Side-chain replacements in a minibinder for a phage tail tube assembly chaperone

The target is the phage tail tube assembly chaperone from Pediococcus acidilactici.

Target sequence: MQMKIKSLGMKKAVKVKENIHNQNLIMETQLALLKMQDDTSDEMTMVEEIESQLKLTKQVIDFIKTILKLDDKKVKQIEEDLSFDDLADVVSEIILRFQGATDEDIEKVKEEQKKIAKENQDPLEEKSDSEKSE

Starting binder sequence: SDEYLIKIVKEAIEILEKVAEKNSSDEELKEAVKELIDAVPDIVEENDAENAALVVEAVIIRFLFAFVRIRRRRRRRR

Structure prediction before any mutation:
Amino acid sequence: MQMKIKSLGMKKAVKVKENIHNQNLIMETQLALLKMQDDTSDEMTMVEEIESQLKLTKQVIDFIKTILKLDDKKVKQIEEDLSFDDLADVVSEIILRFQGATDEDIEKVKEEQKKIAKENQDPLEEKSDSEKSE
Amino acid sequence: SDEYLIKIVKEAIEILEKVAEKNSSDEELKEAVKELIDAVPDIVEENDAENAALVVEAVIIRFLFAFVRIRRRRRRRR
Repeated sequence: MQMKIKSLGMKKAVKVKENIHNQNLIMETQLALLKMQDDTSDEMTMVEEIESQLKLTKQVIDFIKTILKLDDKKVKQIEEDLSFDDLADVVSEIILRFQGATDEDIEKVKEEQKKIAKENQDPLEEKSDSEKSE
Repeated sequence: SDEYLIKIVKEAIEILEKVAEKNSSDEELKEAVKELIDAVPDIVEENDAENAALVVEAVIIRFLFAFVRIRRRRRRRR
């Protein structure tokens, strides 16, 4: 399939084969995300949390580089320009497109995610008071 | 298709419930998890089965990335 991730500033689409290698890369990345949450607890120190996040960030960037066949220059741009939340959006899009999502499907997904975030002001942020208005 | 959506939703809820269980002392994280679980029926109702599964997958991935950030916000409030 052809894949172009606009948020990475890609100028050309790349061919991503639907082969076992790429399927394994995706599954390994999903597993790493699940292991991070499985290993995280209230007893984890701040140092351990930071180390765990750095490890995941490196693994995610390696995933993006490998599956999209990016050169080191593009990887450096990603490391300089994208936040961790931006990486989450890139990973989601790659996985969904590999599963057959079209441009239309991706737009619908982004709309639904915005709707969820709007209701919660960031699904992970505590709701503020200020509902008083006319 | 409906069977696939049911599988994806079930797996997503299991992940979210595990996070809440492992962090049982964090009431705001548990509330955030509950809010995501409560959003799932709306996602399923407003989308066809294929797109609903994609949305649920994307929501879970974003949640897993943001998990550490939520805990740091909570610590600062204490």

All structures and binding changes here are computed predictions, not measurements.

The first design changes the binder's Ala32 to Tyr, Glu35 to Asn and Ala39 to Ser. Glu35 rests against the target's Asn120, while the alanines only graze the target. This variant is predicted to bind more avidly than the starting binder. Asn35 keeps the contact, and Tyr32 and Ser39 also brush target Asn120. Removing a negative charge near the target's acidic tail may help, but the contacts offer no clear explanation. This design becomes the baseline.

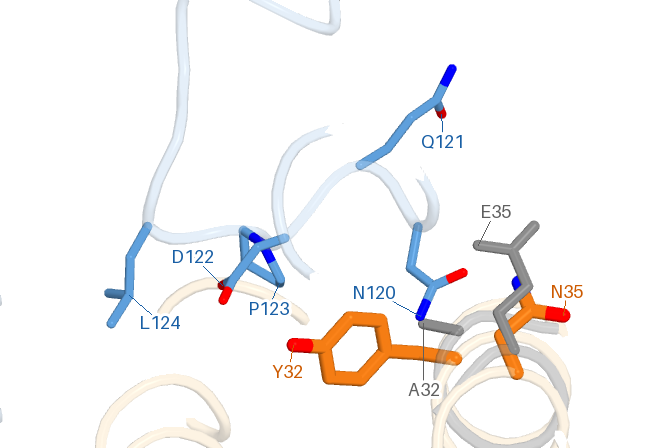
Ala32 to Tyr and Glu35 to Asn near target Asn120, Asp122 and Leu124, with old side chains gray, new ones orange and target residues blue. Only one of the repeated predictions is pictured each time, with dashes for its possible hydrogen bonds; the description keeps to bonds found in a majority of the models.

Let's talk about Leu36 to Ile, Arg62 to Val and Arg72 to Asn. Leu36 skims target Ile116 and Asn120, Arg62 forms a salt bridge with target Asp89, and Arg72 hydrogen-bonds to target Gln53. The combination is predicted to hurt binding badly. No reliable arrangement of the complex emerges, though valine's inability to pair with Asp89 is a plausible cause.

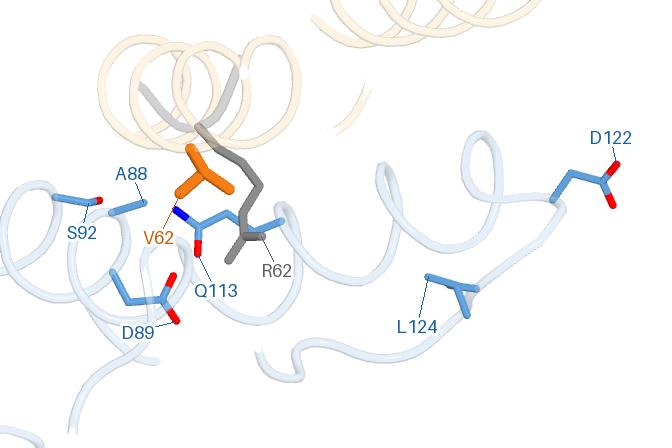
Arg62 to Val near target Asp89, Ser92 and Gln113.

Next come Asn47 to Asp, Phe65 to Leu and Phe67 to Met. Asn47 grazes target Glu112, Phe67 lies against target Gln37 and Thr40, and Phe65 occupies a hydrophobic pocket of target Leu33, Val60, Phe84, Leu87, Ala88 and Val91. For this binder, the replacements greatly hinder predicted binding. The binder cannot be placed with confidence. Leucine may be too small to fill the pocket as the aromatic ring does.

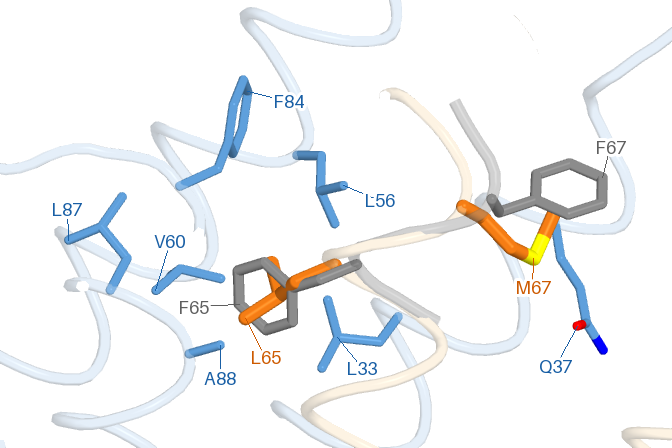
Phe65 to Leu and Phe67 to Met near target Leu33, Gln37, Val60 and Phe84.

Another design combines Ala58 to Leu, Phe65 to Trp and Arg69 to Met. Ala58 sits against target Gln113, Phe65 fills its pocket, and Arg69 pairs with target Asp85. This form is expected to grip the target far less tightly, and its position is uncertain. Leucine and tryptophan may overcrowd their sites, while methionine cannot form a salt bridge.

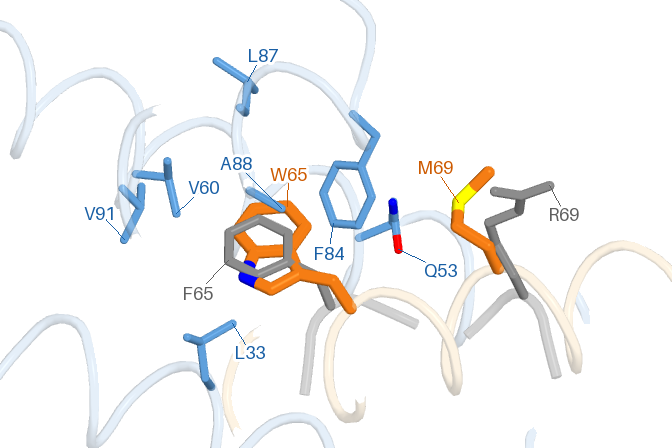
Phe65 to Trp and Arg69 to Met near target Leu33, Phe84 and Val91.

Now take Asn51 to Ser, Val55 to Ile and Arg69 to Lys. Asn51 brushes target Asp105 and Lys108, Val55 contacts target Val109 and Glu112, and Arg69 bridges to target Asp85. This variant is predicted to bind much more avidly than the baseline. Each new residue keeps the same partners, and binder Val68 gains contact with target Phe84. A snugger fit of the binder's third helix may contribute, although such modest shifts hardly explain so large a gain. All three replacements carry forward.

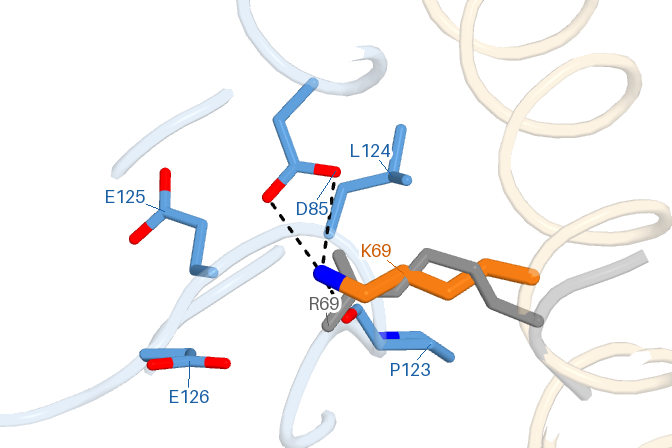
Arg69 to Lys near target Asp85, Leu124 and Glu125.

Consider Leu36 to Val, Leu54 to Pro and Leu64 to Trp. Leu36 lightly meets target Ile116 and Asn120, Leu54 rests on target Leu96, Ala101 and Asp105, and Leu64 nestles against target Leu33, Leu34 and Gln37. Together the replacements severely hurt predicted binding, leaving no dependable complex. Proline probably disrupts the third helix, and tryptophan may be too bulky for the leucine's site.

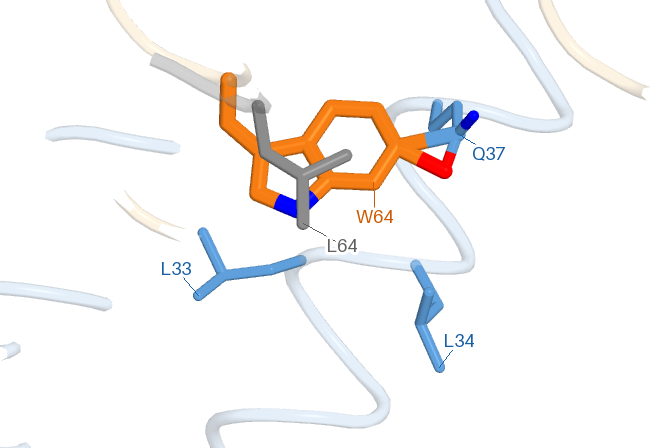
Leu64 to Trp near target Leu33, Leu34 and Gln37.

The next design changes Ile15 to Val, Asn23 to Phe and Ala58 to Gly. Ile15 contacts target Leu34, the loop residue Asn23 has no steady partner, and Ala58 makes a backbone hydrogen bond with target Gln113. For this binder, the set is predicted to help binding. Phe23 now lies across target Thr40, Ser41 and Asp42, while Val15 and Gly58 make only light contact. Binder Tyr32 gains a hydrogen bond to target Gln113, and both it and binder Leu36 meet target Ile116. The new loop contact and the extra room at position 58 may both contribute. This becomes the baseline.

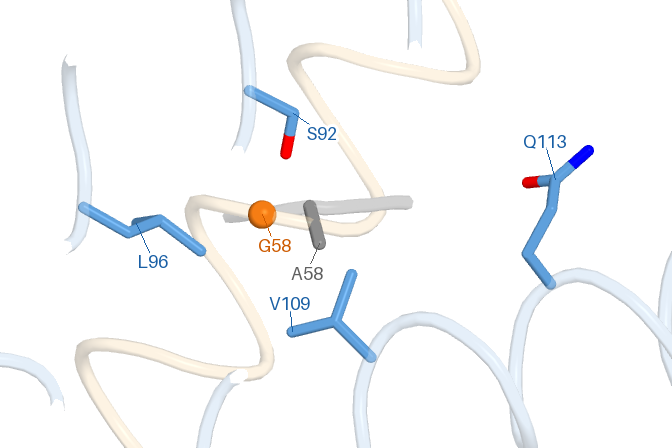
Ala58 to Gly near target Ser92, Leu96, Val109 and Gln113.

On that background come Ile8 to Phe, Arg62 to Leu and Val68 to Thr. Ile8 has no steady target contact, Arg62 pairs with target Asp89, and Val68 touches target Met36, Gln53 and Phe84. This form is expected to grip less tightly. Phe8 reaches target Gln30 and Leu34, but Leu62 loses the salt bridge and the more polar Thr68 retains only Met36. Those losses probably outweigh the added packing.

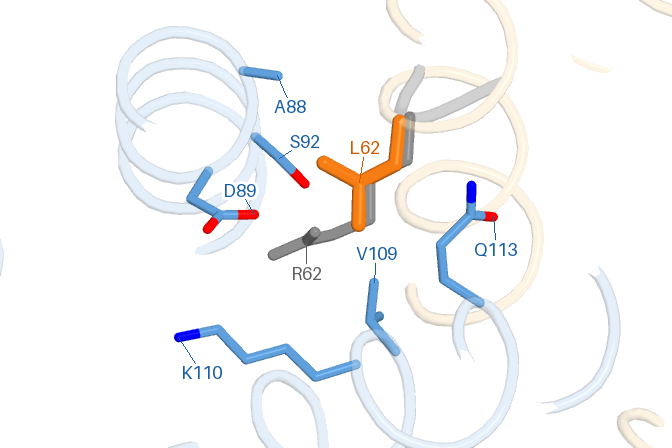
Arg62 to Leu near target Ala88, Asp89, Ser92 and Gln113.

Arg62 to Leu is also tried with Phe23 to Asn and Glu57 to Gln. In the baseline, Arg62 bridges to target Asp89, Phe23 covers the target's Thr40 loop, and Glu57 hydrogen-bonds to target Gln30 and Gln99. This variant is predicted to bind less avidly than the baseline. Asn23 lets go of the loop, Gln57 loses the hydrogen bonds, and Leu62 again packs without pairing charges. Any of these could account for the decline.

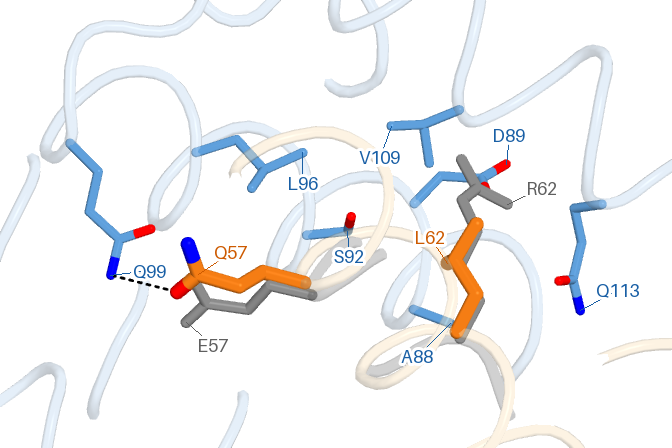
Arg62 to Leu and Glu57 to Gln near target Asp89, Leu96 and Gln99.

Let's turn to Lys18 to Glu, Val68 to Phe and Arg75 to Tyr. Lys18 and Arg75 form salt bridges with target Asp38 and Glu49, respectively, and Val68 meets target Met36, Gln53 and Phe84. The combination leaves predicted binding about unchanged. Phe68 extends to target Gln37 and Leu56, Tyr75 hydrogen-bonds to Glu49, and Glu18 has no steady partner. Broader packing may offset the lost salt bridges. The baseline stays.

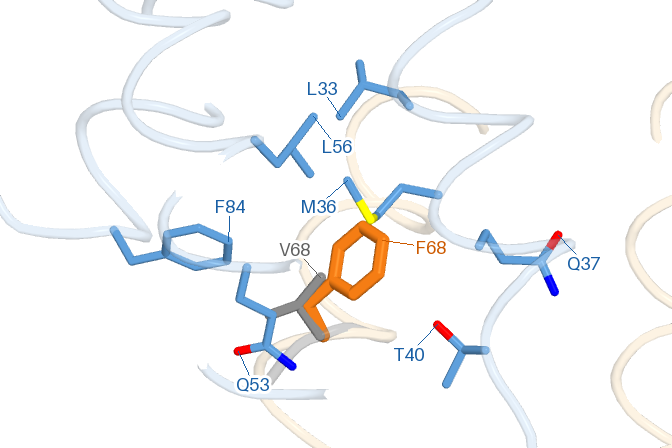
Val68 to Phe near target Met36, Gln37, Gln53, Leu56 and Phe84.

Next are Phe23 to Arg, Tyr32 to Ala and Arg62 to Met. Phe23 lies on the target loop, Tyr32 engages target Gln113, Ile116 and Asn120, and Arg62 pairs with target Asp89. For this binder, the replacements strongly hinder modelled binding. Arg23 contacts only target Ser41, Ala32 scarcely reaches Asn120, and Met62 touches Asp89 without complementing its charge. Weakening several separate sites at once probably explains the large drop.

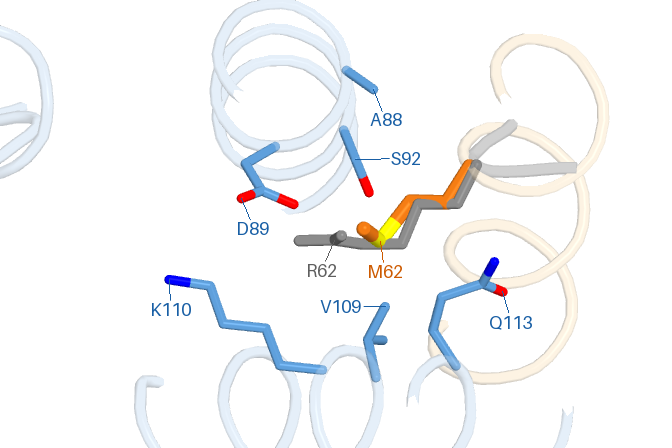
Arg62 to Met near target Asp89, Ser92 and Gln113.

Another design changes Phe23 to Trp, Arg71 to Lys and Arg75 to Ala. Phe23 spans target Thr40 through Asp42, Arg71 pairs with target Asp42, and Arg75 pairs with target Glu49 while touching target Met46. This form is expected to grip much less tightly. Trp23 and Lys71 preserve their predecessors' contacts, whereas Ala75 loses Met46 and the salt bridge. That suggests a cost at position 75, but binder Arg78 takes over the pairing with Glu49, so the explanation is incomplete.

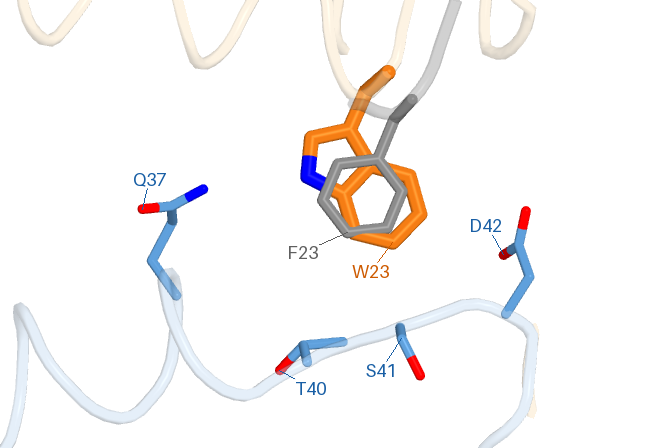
Phe23 to Trp near target Thr40, Ser41 and Asp42.

Now take Ile55 to Gly, Leu64 to Phe and Arg71 to Lys. Ile55 leans on target Lys108 and Val109, Leu64 meets target Leu33, Leu34 and Gln37, and Arg71 bridges to target Asp42. This variant is predicted to bind far less avidly than the baseline, and its contacts cannot be assigned reliably. Glycine removes a packing side chain and may loosen the helix, while a rigid ring may fit poorly at position 64.

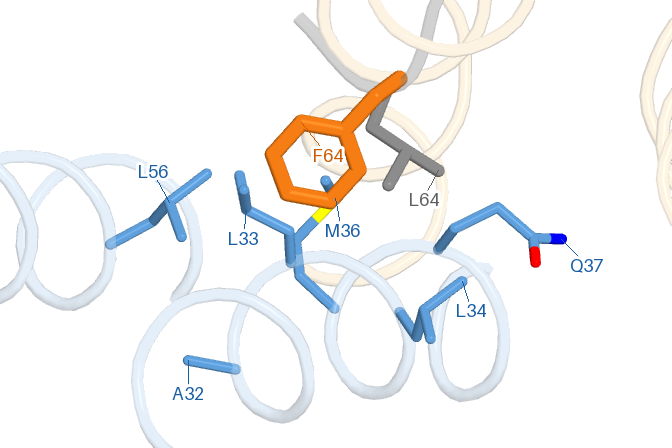
Leu64 to Phe, overlaid on the earlier design's pose, near target Leu33, Leu34 and Gln37.

Consider Phe23 to Leu, Gly58 to Ile and Arg71 to Lys. Phe23 and Arg71 hold the target loop around Asp42, and Gly58 skims target Ser92, Leu96 and Val109. The set is predicted to hurt binding greatly, with no trustworthy placement of the binder. A branched side chain at position 58 may push the helix away from the target, though its effect is not isolated.

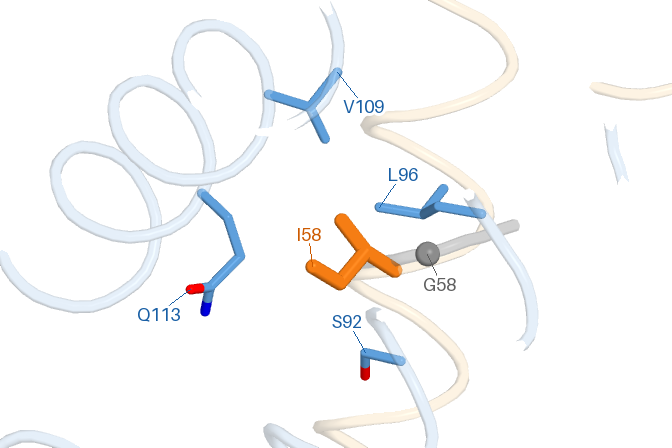
Gly58 to Ile near target Ser92, Leu96, Val109 and Gln113.

The next replacements are Ser25 to Ala, Ser51 to Ile and Glu57 to Leu. Ser25 grazes target Asp42, Ser51 hydrogen-bonds to target Asp105, and Glu57 does so to target Gln30 and Gln99. For this binder, the changes sharply hinder predicted binding. Ala25 has no steady contact, Ile51 only brushes the target, and Leu57 keeps just its packing against target Leu96. These nonpolar side chains cannot supply the hydrogen bonds, a likely reason for the loss.

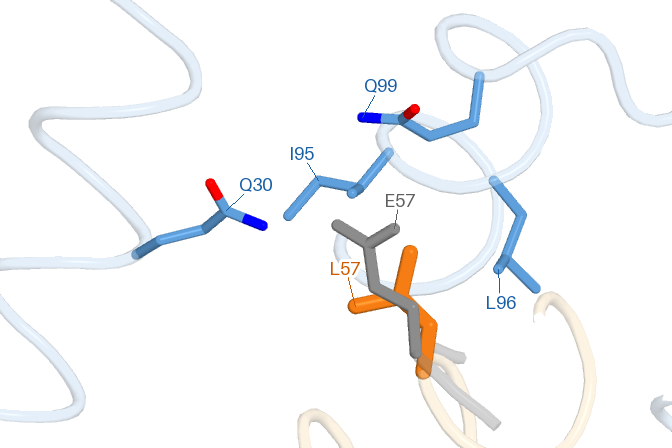
Glu57 to Leu near target Gln30, Leu96 and Gln99.

Another design combines Lys18 to Asn, Gly58 to Ser and Arg71 to Asn. Lys18 and Arg71 pair with target Asp38 and Asp42, respectively, and Gly58 lies close to target Ser92. This form is expected to grip less tightly. Ser58 hydrogen-bonds to target Ser92 and Gln113, and Asn71 to target Glu49, but the salt bridges disappear and binder Tyr32 loses target Gln113 and Ile116. The new hydrogen bonds apparently fail to compensate.

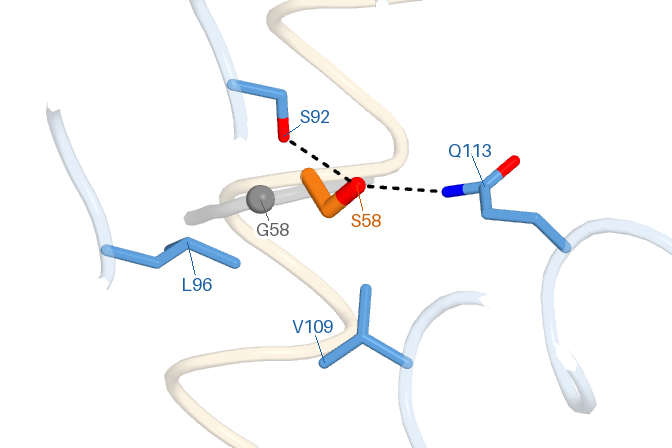
Gly58 to Ser near target Ser92, Leu96, Val109 and Gln113.

The best design overall is the seventh, predicted to bind far better than the start. It carries Val15, Phe23, Tyr32, Asn35, Ser39, Ser51, Ile55, Gly58 and Lys69.

Final binder sequence: SDEYLIKIVKEAIEVLEKVAEKFSSDEELKEYVKNLIDSVPDIVEENDAESAALIVEGVIIRFLFAFVKIRRRRRRRR

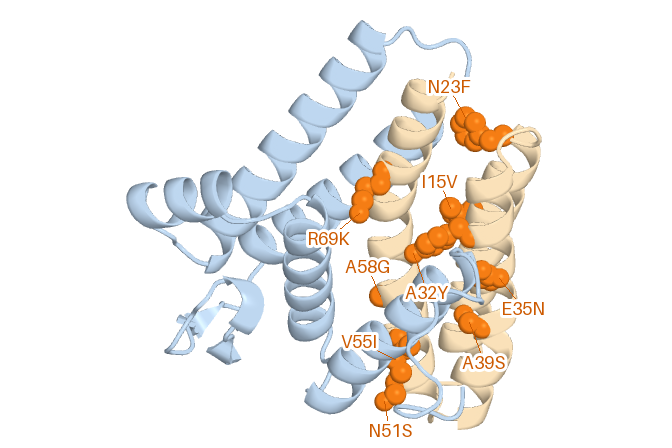
The final complex, with the target pale blue, the binder pale orange and side chains that differ from the start as orange spheres.

Because the replacements come in groups, preferences at single positions are inferences. The predictions favor a binder whose third helix carries the interface, with Phe65 in the target's hydrophobic pocket, medium-sized nonpolar residues at Ile55, Ile61 and Leu64, and minimal bulk at position 58. Position 68 appears to accept valine or phenylalanine. Outside that helix, they favor Phe23 against the target's Thr40 loop and Tyr32 against target Gln113 and Ile116.

Around this core, the predictions favor positive binder residues facing target acids: Arg62 with Asp89, Lys69 with Asp85, Arg71 with Asp42 and, less strictly, Lys18 with Asp38 and Arg75 with Glu49. Binder Ser51 and Glu57 supply hydrogen bonds. The predictions argue against making positions 51, 57 or 62 nonpolar, resizing Phe65, enlarging positions 58 or 64, and putting proline at 54 or glycine at 55.